Fitting a nanobody to a helical patch on a transposase

A phenylalanine, set on a helix among aliphatic side chains and bordered by charged ones, was the most distinctive residue of the site. The target was a PD-(D/E)XK nuclease family transposase from Sphingobacteriaceae, and the binder was a nanobody of 123 residues. All structures and binding effects described here were model predictions, and experiments might show something different.

Target sequence: MSYISSLEQKRVYNATIAYAEKEGMEKGRLEERAKAEAEKLAEKLKSALEFKKIVVAVEDIAKALRLTVEQVEELT

Starting nanobody sequence: QVQLQESGGGLVQAGSSLRLACAATGSVVKINGTGWYRQAPGKQRGMVAIITSGGTTLYADSVKGRFTISRDNAKNTVYLQMNSLKPEDTATYYCHAAVRESPYPSGGYTHYWGQGTQVTVSS

A model of the two together, with the target as the first chain:
């Protein structure tokens, strides 16, 4: 153990850093996708409420915006 | 009161385009949403496209990408541009308006309908 060369120690360290960077990049990509999907849902719900207020049929709103009837019915 | 007059219907070949217009008169500043519904013989009247006073649009799946609703506020007119028409688009097209009749935010809406314009798409 104590005879591992300084080059081998550098290779292990570099591989550990590269792996941690890859994991951090993947986590960041997943978080940005989740944020984008949440923002898209919020815009859909805002639009659905607007159409509900002018008495467009709930089924028409739900189908057109890819929401459930329950999601549209629950908007206030 | 609001009165709605449709125009622009007709008989066309599949793949053709038509532009429907719905002119509104009367208490037009109260209109909160305007749109198009269609009814084929033996079918229920179905939503086609709606535009709100704020400019937000909604489309039925069967017409997305082919139909475009727009509004000209200077003329109090709403248009439906219908491209790539198919035989299944054959129907009577009705203009519809939702109007807030009450000055109160919780007040109800009144629905106004035009008399309809026929669109027939032959194969």
């Amino acid at each position: 153990m104590s005879y591992i060369s300084s080059l081998e120690q550098k290779r292990v360290y570099n591989a550990t850093i590269a792996y941690a960077e890859k994991e951090g990049m993947e986590k960041g990509r997943l978080e940005e996708r989740a944020k984008a999907e949440a923002e898209k849902l919020a815009e859909k719900l805002k639009s659905a409420l607007e159409f509900k207020k002018i008495v467009v049929a709930v089924e028409d709103i739900a189908k057109a915006l890819r929401l459930t009837v329950e999601q549209v019915e629950e908007l206030t | 009161q609001v009165q709605l007059q449709e125009s622009g219907g007709g008989l066309v070949q599949a793949g053709s385009s038509l532009r429907l217009a719905c002119a509104a008169t009367g208490s037009v500043v109260k209109i909160n949403g305007t749109g198009w519904y269609r009814q084929a013989p033996g079918k229920q009247r179905g939503m086609v496209a709606i535009i709100t006073s704020g400019g937000t649009t909604l489309y039925a799946d069967s017409v997305k990408g082919r139909f475009t609703i727009s509004r000209d506020n200077a003329k109090n007119t709403v248009y439906l541009q219908m491209n790539s028409l198919k035989p299944e688009d054959t129907a009577t097209y009705y203009c519809h308006a939702a109007v807030r009749e009450s000055p109160y935010p919780s007040g109800g809406y009144t629905h106004y309908w035009g008399q309809g314009t026929q669109v027939t798409v032959s194969s």

Residues were numbered sequentially along each chain, without an antibody scheme. The nanobody's CDR2 loop covered the target's Phe51 and neighboring Glu50, while CDR3 lay against target Lys53, Ile54 and Val55. In the framework, Met47 rested on target Asp60, and Asp61 formed a salt bridge with target Arg66. Each round changed the nanobody and compared the result with the parent sequence, the best design up to that point.

The first round changed Gly33 to Ala in CDR1 and Leu58 to Val in CDR2. The glycine had grazed target Ile54, and the leucine had nestled among target Phe51, Ile61, Ala64 and Leu65. The pair was disfavored by the calculation, and no reliable binding pose emerged. Valine may have been too short, or alanine too bulky, but their effects could not be separated.

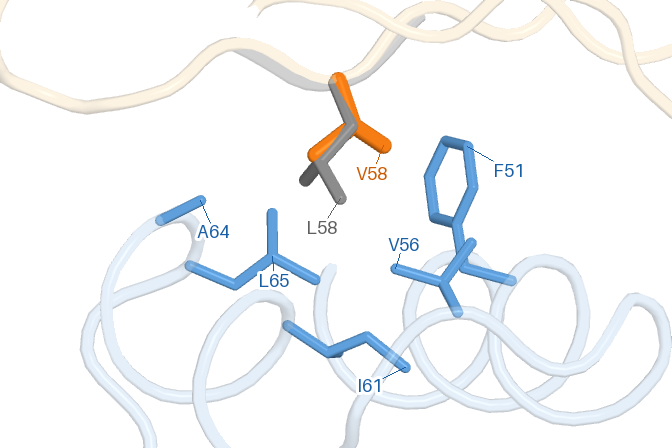
Leu58 to Val, overlaid on the parent's pose near target Phe51, Ile61, Ala64 and Leu65, with the old side chain gray, the new one orange and target residues blue. In every panel, a dashed line is a polar contact in that particular model; the text goes by what most predictions agree on, which may be fewer bonds.

The second round changed only Leu58 to Met, within the same hydrophobic cluster. The calculation disfavored it and could not place the nanobody with confidence. Methionine is also nonpolar, so leucine's branched, less flexible shape probably mattered.

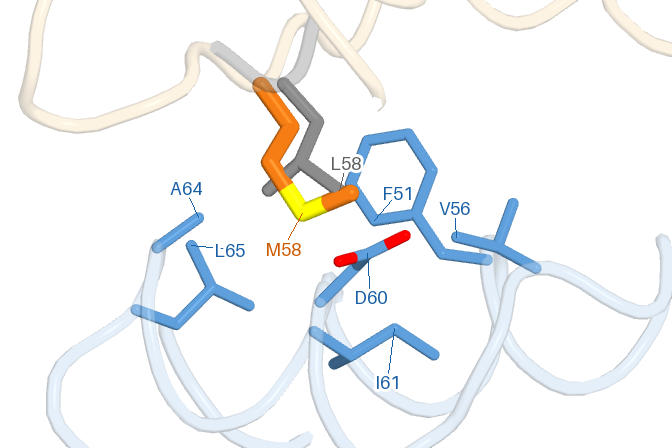
Leu58 to Met beside target Phe51, Ile61, Ala64 and Leu65.

The third round changed Leu58 to Tyr, bringing an aromatic ring to the contact with target Phe51 and Leu65. This was strongly disfavored, again without a dependable pose. The ring and its hydroxyl likely fitted poorly in a nonpolar space suited to leucine.

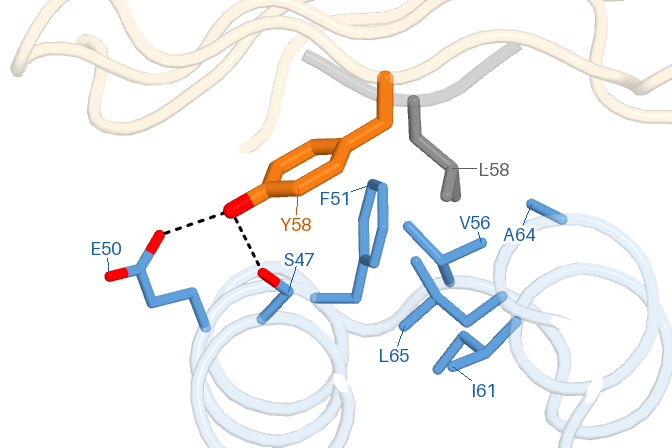
Leu58 to Tyr among target Phe51, Val56, Ile61 and Leu65.

In the fourth round, CDR3 went from His111 to Gln at a position resting against target Val55. The calculation favored the change, which entered the parent sequence. Glutamine kept the Val55 contact, while a hydrogen bond from nanobody Lys64 to the backbone of target Ala64 disappeared. These contacts did not explain the gain.

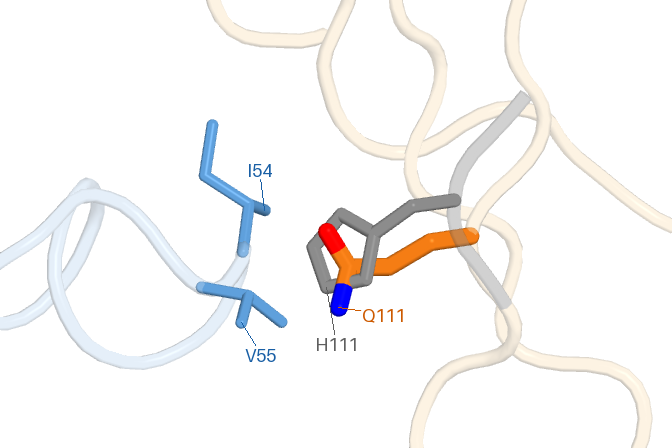
His111 to Gln next to target Ile54 and Val55.

The fifth round changed Thr56 to Ser in CDR2, where threonine had hydrogen-bonded to target Glu50 and leaned on Phe51. The calculation was indifferent, and threonine stayed. Serine preserved both interactions, suggesting that the shared hydroxyl was useful and the methyl group dispensable.

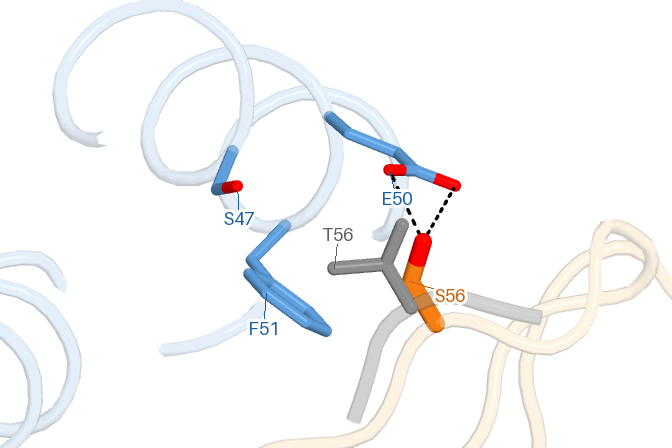
Thr56 to Ser with target Ser47, Glu50 and Phe51.

The sixth round changed Gly33 to Trp, placing the largest side chain where glycine had only brushed target Ile54. It was heavily disfavored, and the pose became uncertain. There was probably no room for the indole ring.

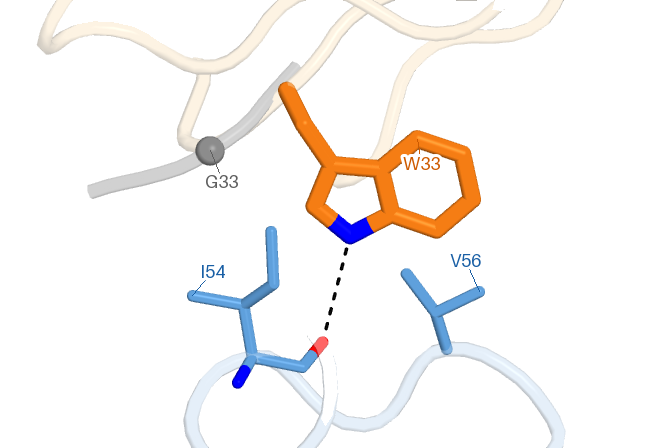
Gly33 to Trp near target Ile54 and Val56.

The seventh round changed Gly33 to Asp, putting a small, charged group beside target Ile54. The calculation strongly disfavored this too and found no convincing pose. Burying a carboxylate would be costly, but the common explanation was that any added bulk might crowd this position or disturb a backbone shape that glycine allowed.

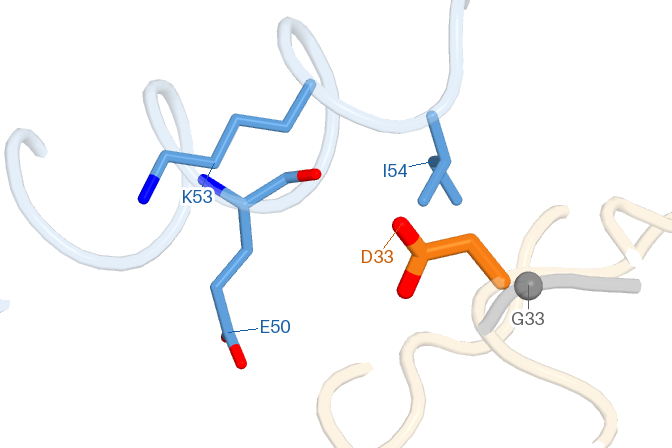
Gly33 to Asp, overlaid on the parent's pose near target Glu50, Lys53 and Ile54.

The eighth round changed Ala98 to Leu in CDR3, where the alanine methyl had sat against target Ile54. The variant was disfavored by a wide margin and could not be positioned reliably. Leucine matched its neighbor's nonpolar character but presumably overfilled the gap.

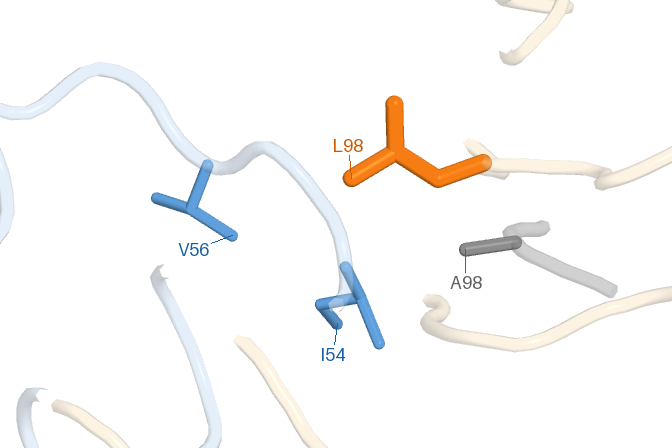
Ala98 to Leu beside target Ile54 and Val56.

The ninth round changed Ile50 to Leu in CDR2, at a contact with target Phe51 and Val56. It was neither favored nor disfavored, so isoleucine remained. Leucine reached the same residues, as its equal size might suggest. Elsewhere, the nanobody's Lys64 regained its hydrogen bond and its Gln111 lost contact with target Val55.

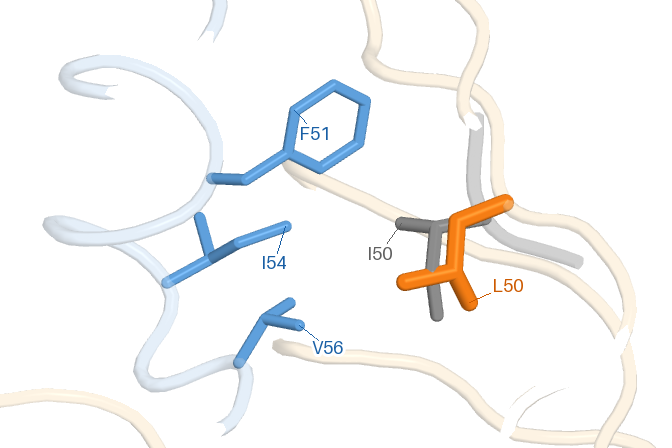
Ile50 to Leu against target Phe51, Ile54 and Val56.

The tenth round changed Gly33 to Ile, offering an aliphatic partner to target Ile54, which glycine scarcely reached. The calculation strongly disfavored it and settled on no trustworthy pose. Aromatic, acidic and aliphatic replacements had now fared alike, pointing to space or backbone geometry as the constraint.

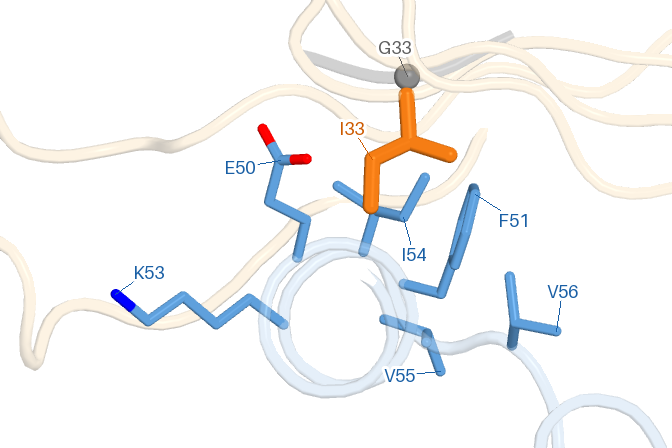
Gly33 to Ile, overlaid on the parent's pose near target Phe51, Ile54 and Val56.

The eleventh round combined Asn32 to Lys in CDR1 with Gln111 to Leu in CDR3. The asparagine had lightly touched target Ile54, and the glutamine had lain on target Val55. The pair was favored by the calculation, and both changes were carried forward. Lysine remained marginal to Ile54, and leucine kept the Val55 contact. A nonpolar partner might have suited the valine better, but neither change could be credited alone.

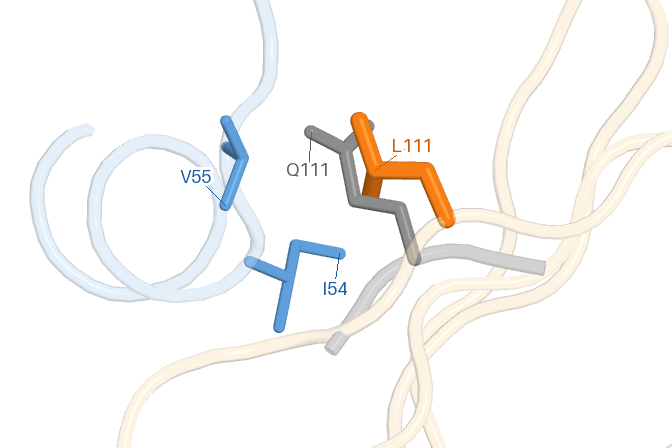
Gln111 to Leu next to target Ile54 and Val55.

The twelfth round changed Thr52 to Tyr in CDR2. Threonine had fitted against target Glu50 and Phe51 while hydrogen-bonding to the glutamate. This change was sharply disfavored. Tyrosine touched both residues and reached target Ile54 as well, but the hydrogen bond was gone. Its hydroxyl probably sat too far from the backbone to replace threonine's, and the extra packing did not compensate.

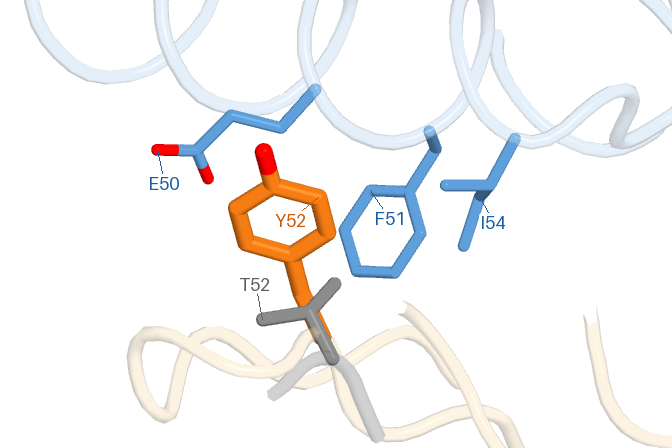
Thr52 to Tyr with target Glu50, Phe51 and Ile54.

The thirteenth round changed Tyr109 to Ile in CDR3, where the ring had spread across target Lys53, Ile54 and Val55. The calculation favored isoleucine, and it joined the parent sequence. Only the Val55 contact remained, so a wider footprint could not be the reason. A compact aliphatic side chain may have let the loop sit more comfortably.

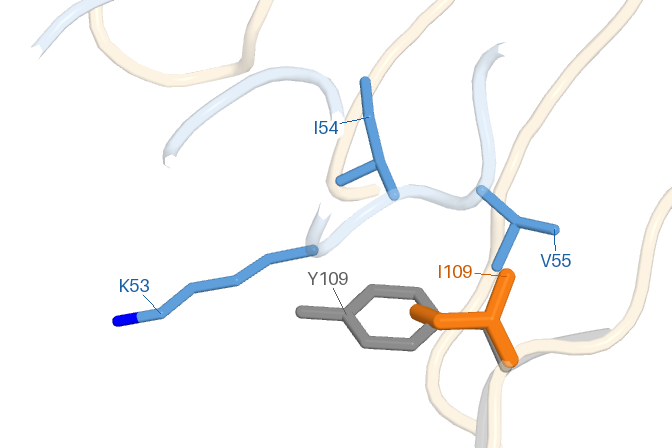
Tyr109 to Ile beside target Lys53, Ile54 and Val55.

The fourteenth round paired Val28 to Ile in CDR1 with Ile109 to Tyr. The valine had made no persistent target contact, while Ile109 had rested on target Val55. The combination was disfavored. Ile28 also lacked a steady contact, and tyrosine again covered target Lys53, Ile54 and Val55. The result agreed with the preceding round's preference for isoleucine at 109, although an effect from position 28 could not be excluded.

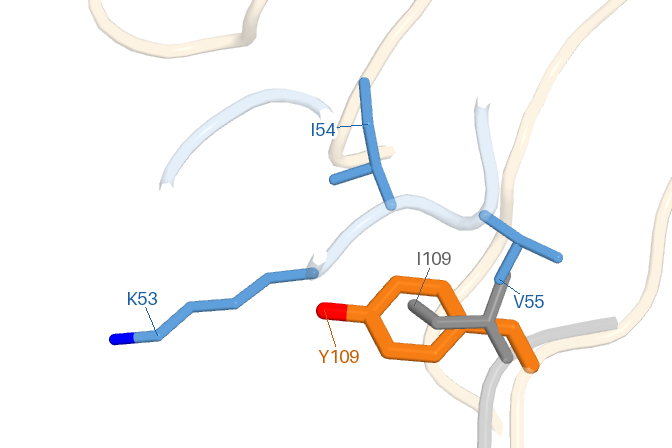
Ile109 to Tyr beside target Lys53, Ile54 and Val55.

The fifteenth round retested Gly33 to Ile, at the fringe of target Ile54, in the updated parent sequence. Once more it was strongly disfavored, with no credible pose. The intervening changes, including the adjacent Lys32, had apparently not relieved the constraint.

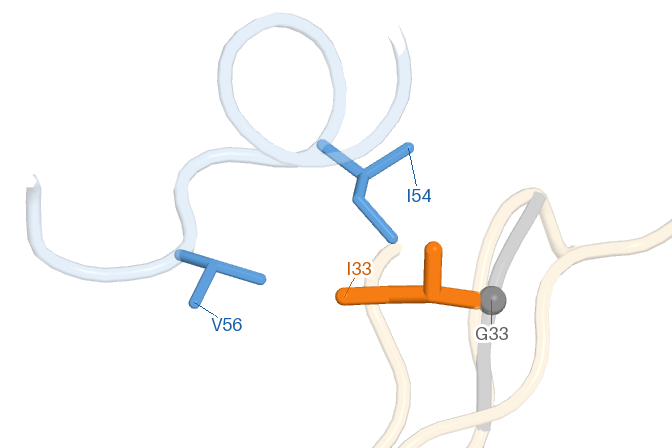
Gly33 to Ile, overlaid on the parent's pose near target Ile54 and Val56.

The sixteenth round changed Leu111 to Phe. In this parent sequence, the leucine only skimmed target Ile54 and Val55. The calculation showed no clear preference, and leucine was retained. Phenylalanine pressed against Val55, while the contact with target Ile54 passed from nanobody Ala98 to Ile109. These shifts may have offset one another.

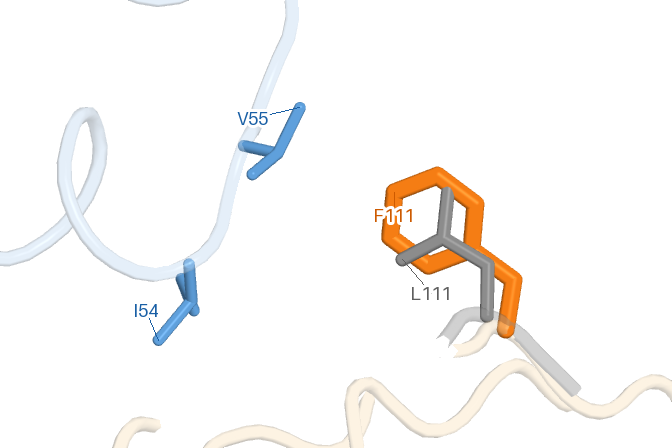
Leu111 to Phe next to target Ile54 and Val55.

The seventeenth round changed Gly54 to Leu and Thr57 to Val, both in CDR2. The glycine had made glancing contact with target Glu50, and the threonine with target Phe51. The calculation was essentially neutral, and neither change was adopted. Leucine lay against Glu50, while valine stayed peripheral to Phe51. Added nonpolar contact with a charged residue probably offered little.

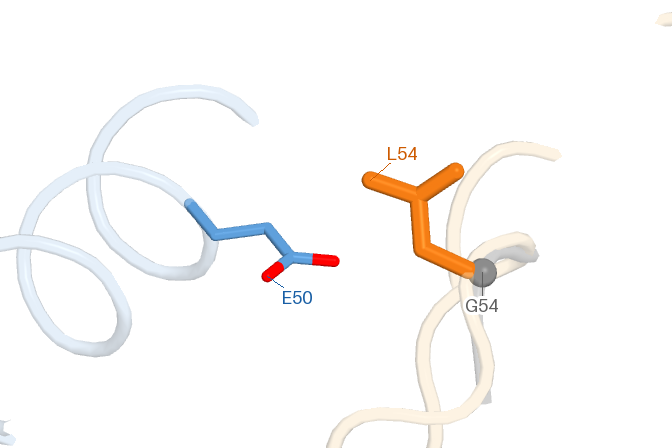
Gly54 to Leu beside target Glu50.

The best design was therefore the one from the thirteenth round, which differed from the start by Asn32 to Lys, Tyr109 to Ile and His111 to Leu. The calculation strongly favored it over the starting nanobody, although confidence in its predicted interface was moderate.

Final nanobody sequence: QVQLQESGGGLVQAGSSLRLACAATGSVVKIKGTGWYRQAPGKQRGMVAIITSGGTTLYADSVKGRFTISRDNAKNTVYLQMNSLKPEDTATYYCHAAVRESPYPSGGITLYWGQGTQVTVSS

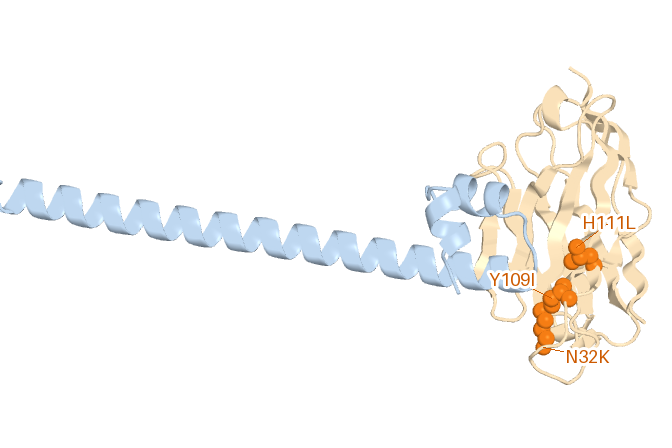
The final complex, with the target pale blue, the nanobody pale orange and the side chains that differ from the start shown as orange spheres.

The predictions favored a binder with closely fitted aliphatic side chains around the target's Phe51: leucine at nanobody position 58, reaching target Ile61, Ala64 and Leu65, and isoleucine or leucine at 50, reaching target Val56. Target Glu50 was well served by short hydroxyl side chains, threonine at 52 and threonine or serine at 56. The salt bridge from nanobody Asp61 to target Arg66 and the contact of Met47 with target Asp60 were present in the final design but never tested. Near target Val55, the predictions preferred isoleucine to tyrosine at 109 and accepted leucine or phenylalanine at 111. Beside target Ile54, they favored keeping the binder small, with glycine at 33 and alanine at 98. The changes to avoid were added bulk at those two positions, methionine or tyrosine at 58, and a large ring at 52 that gave up the hydrogen bond to Glu50.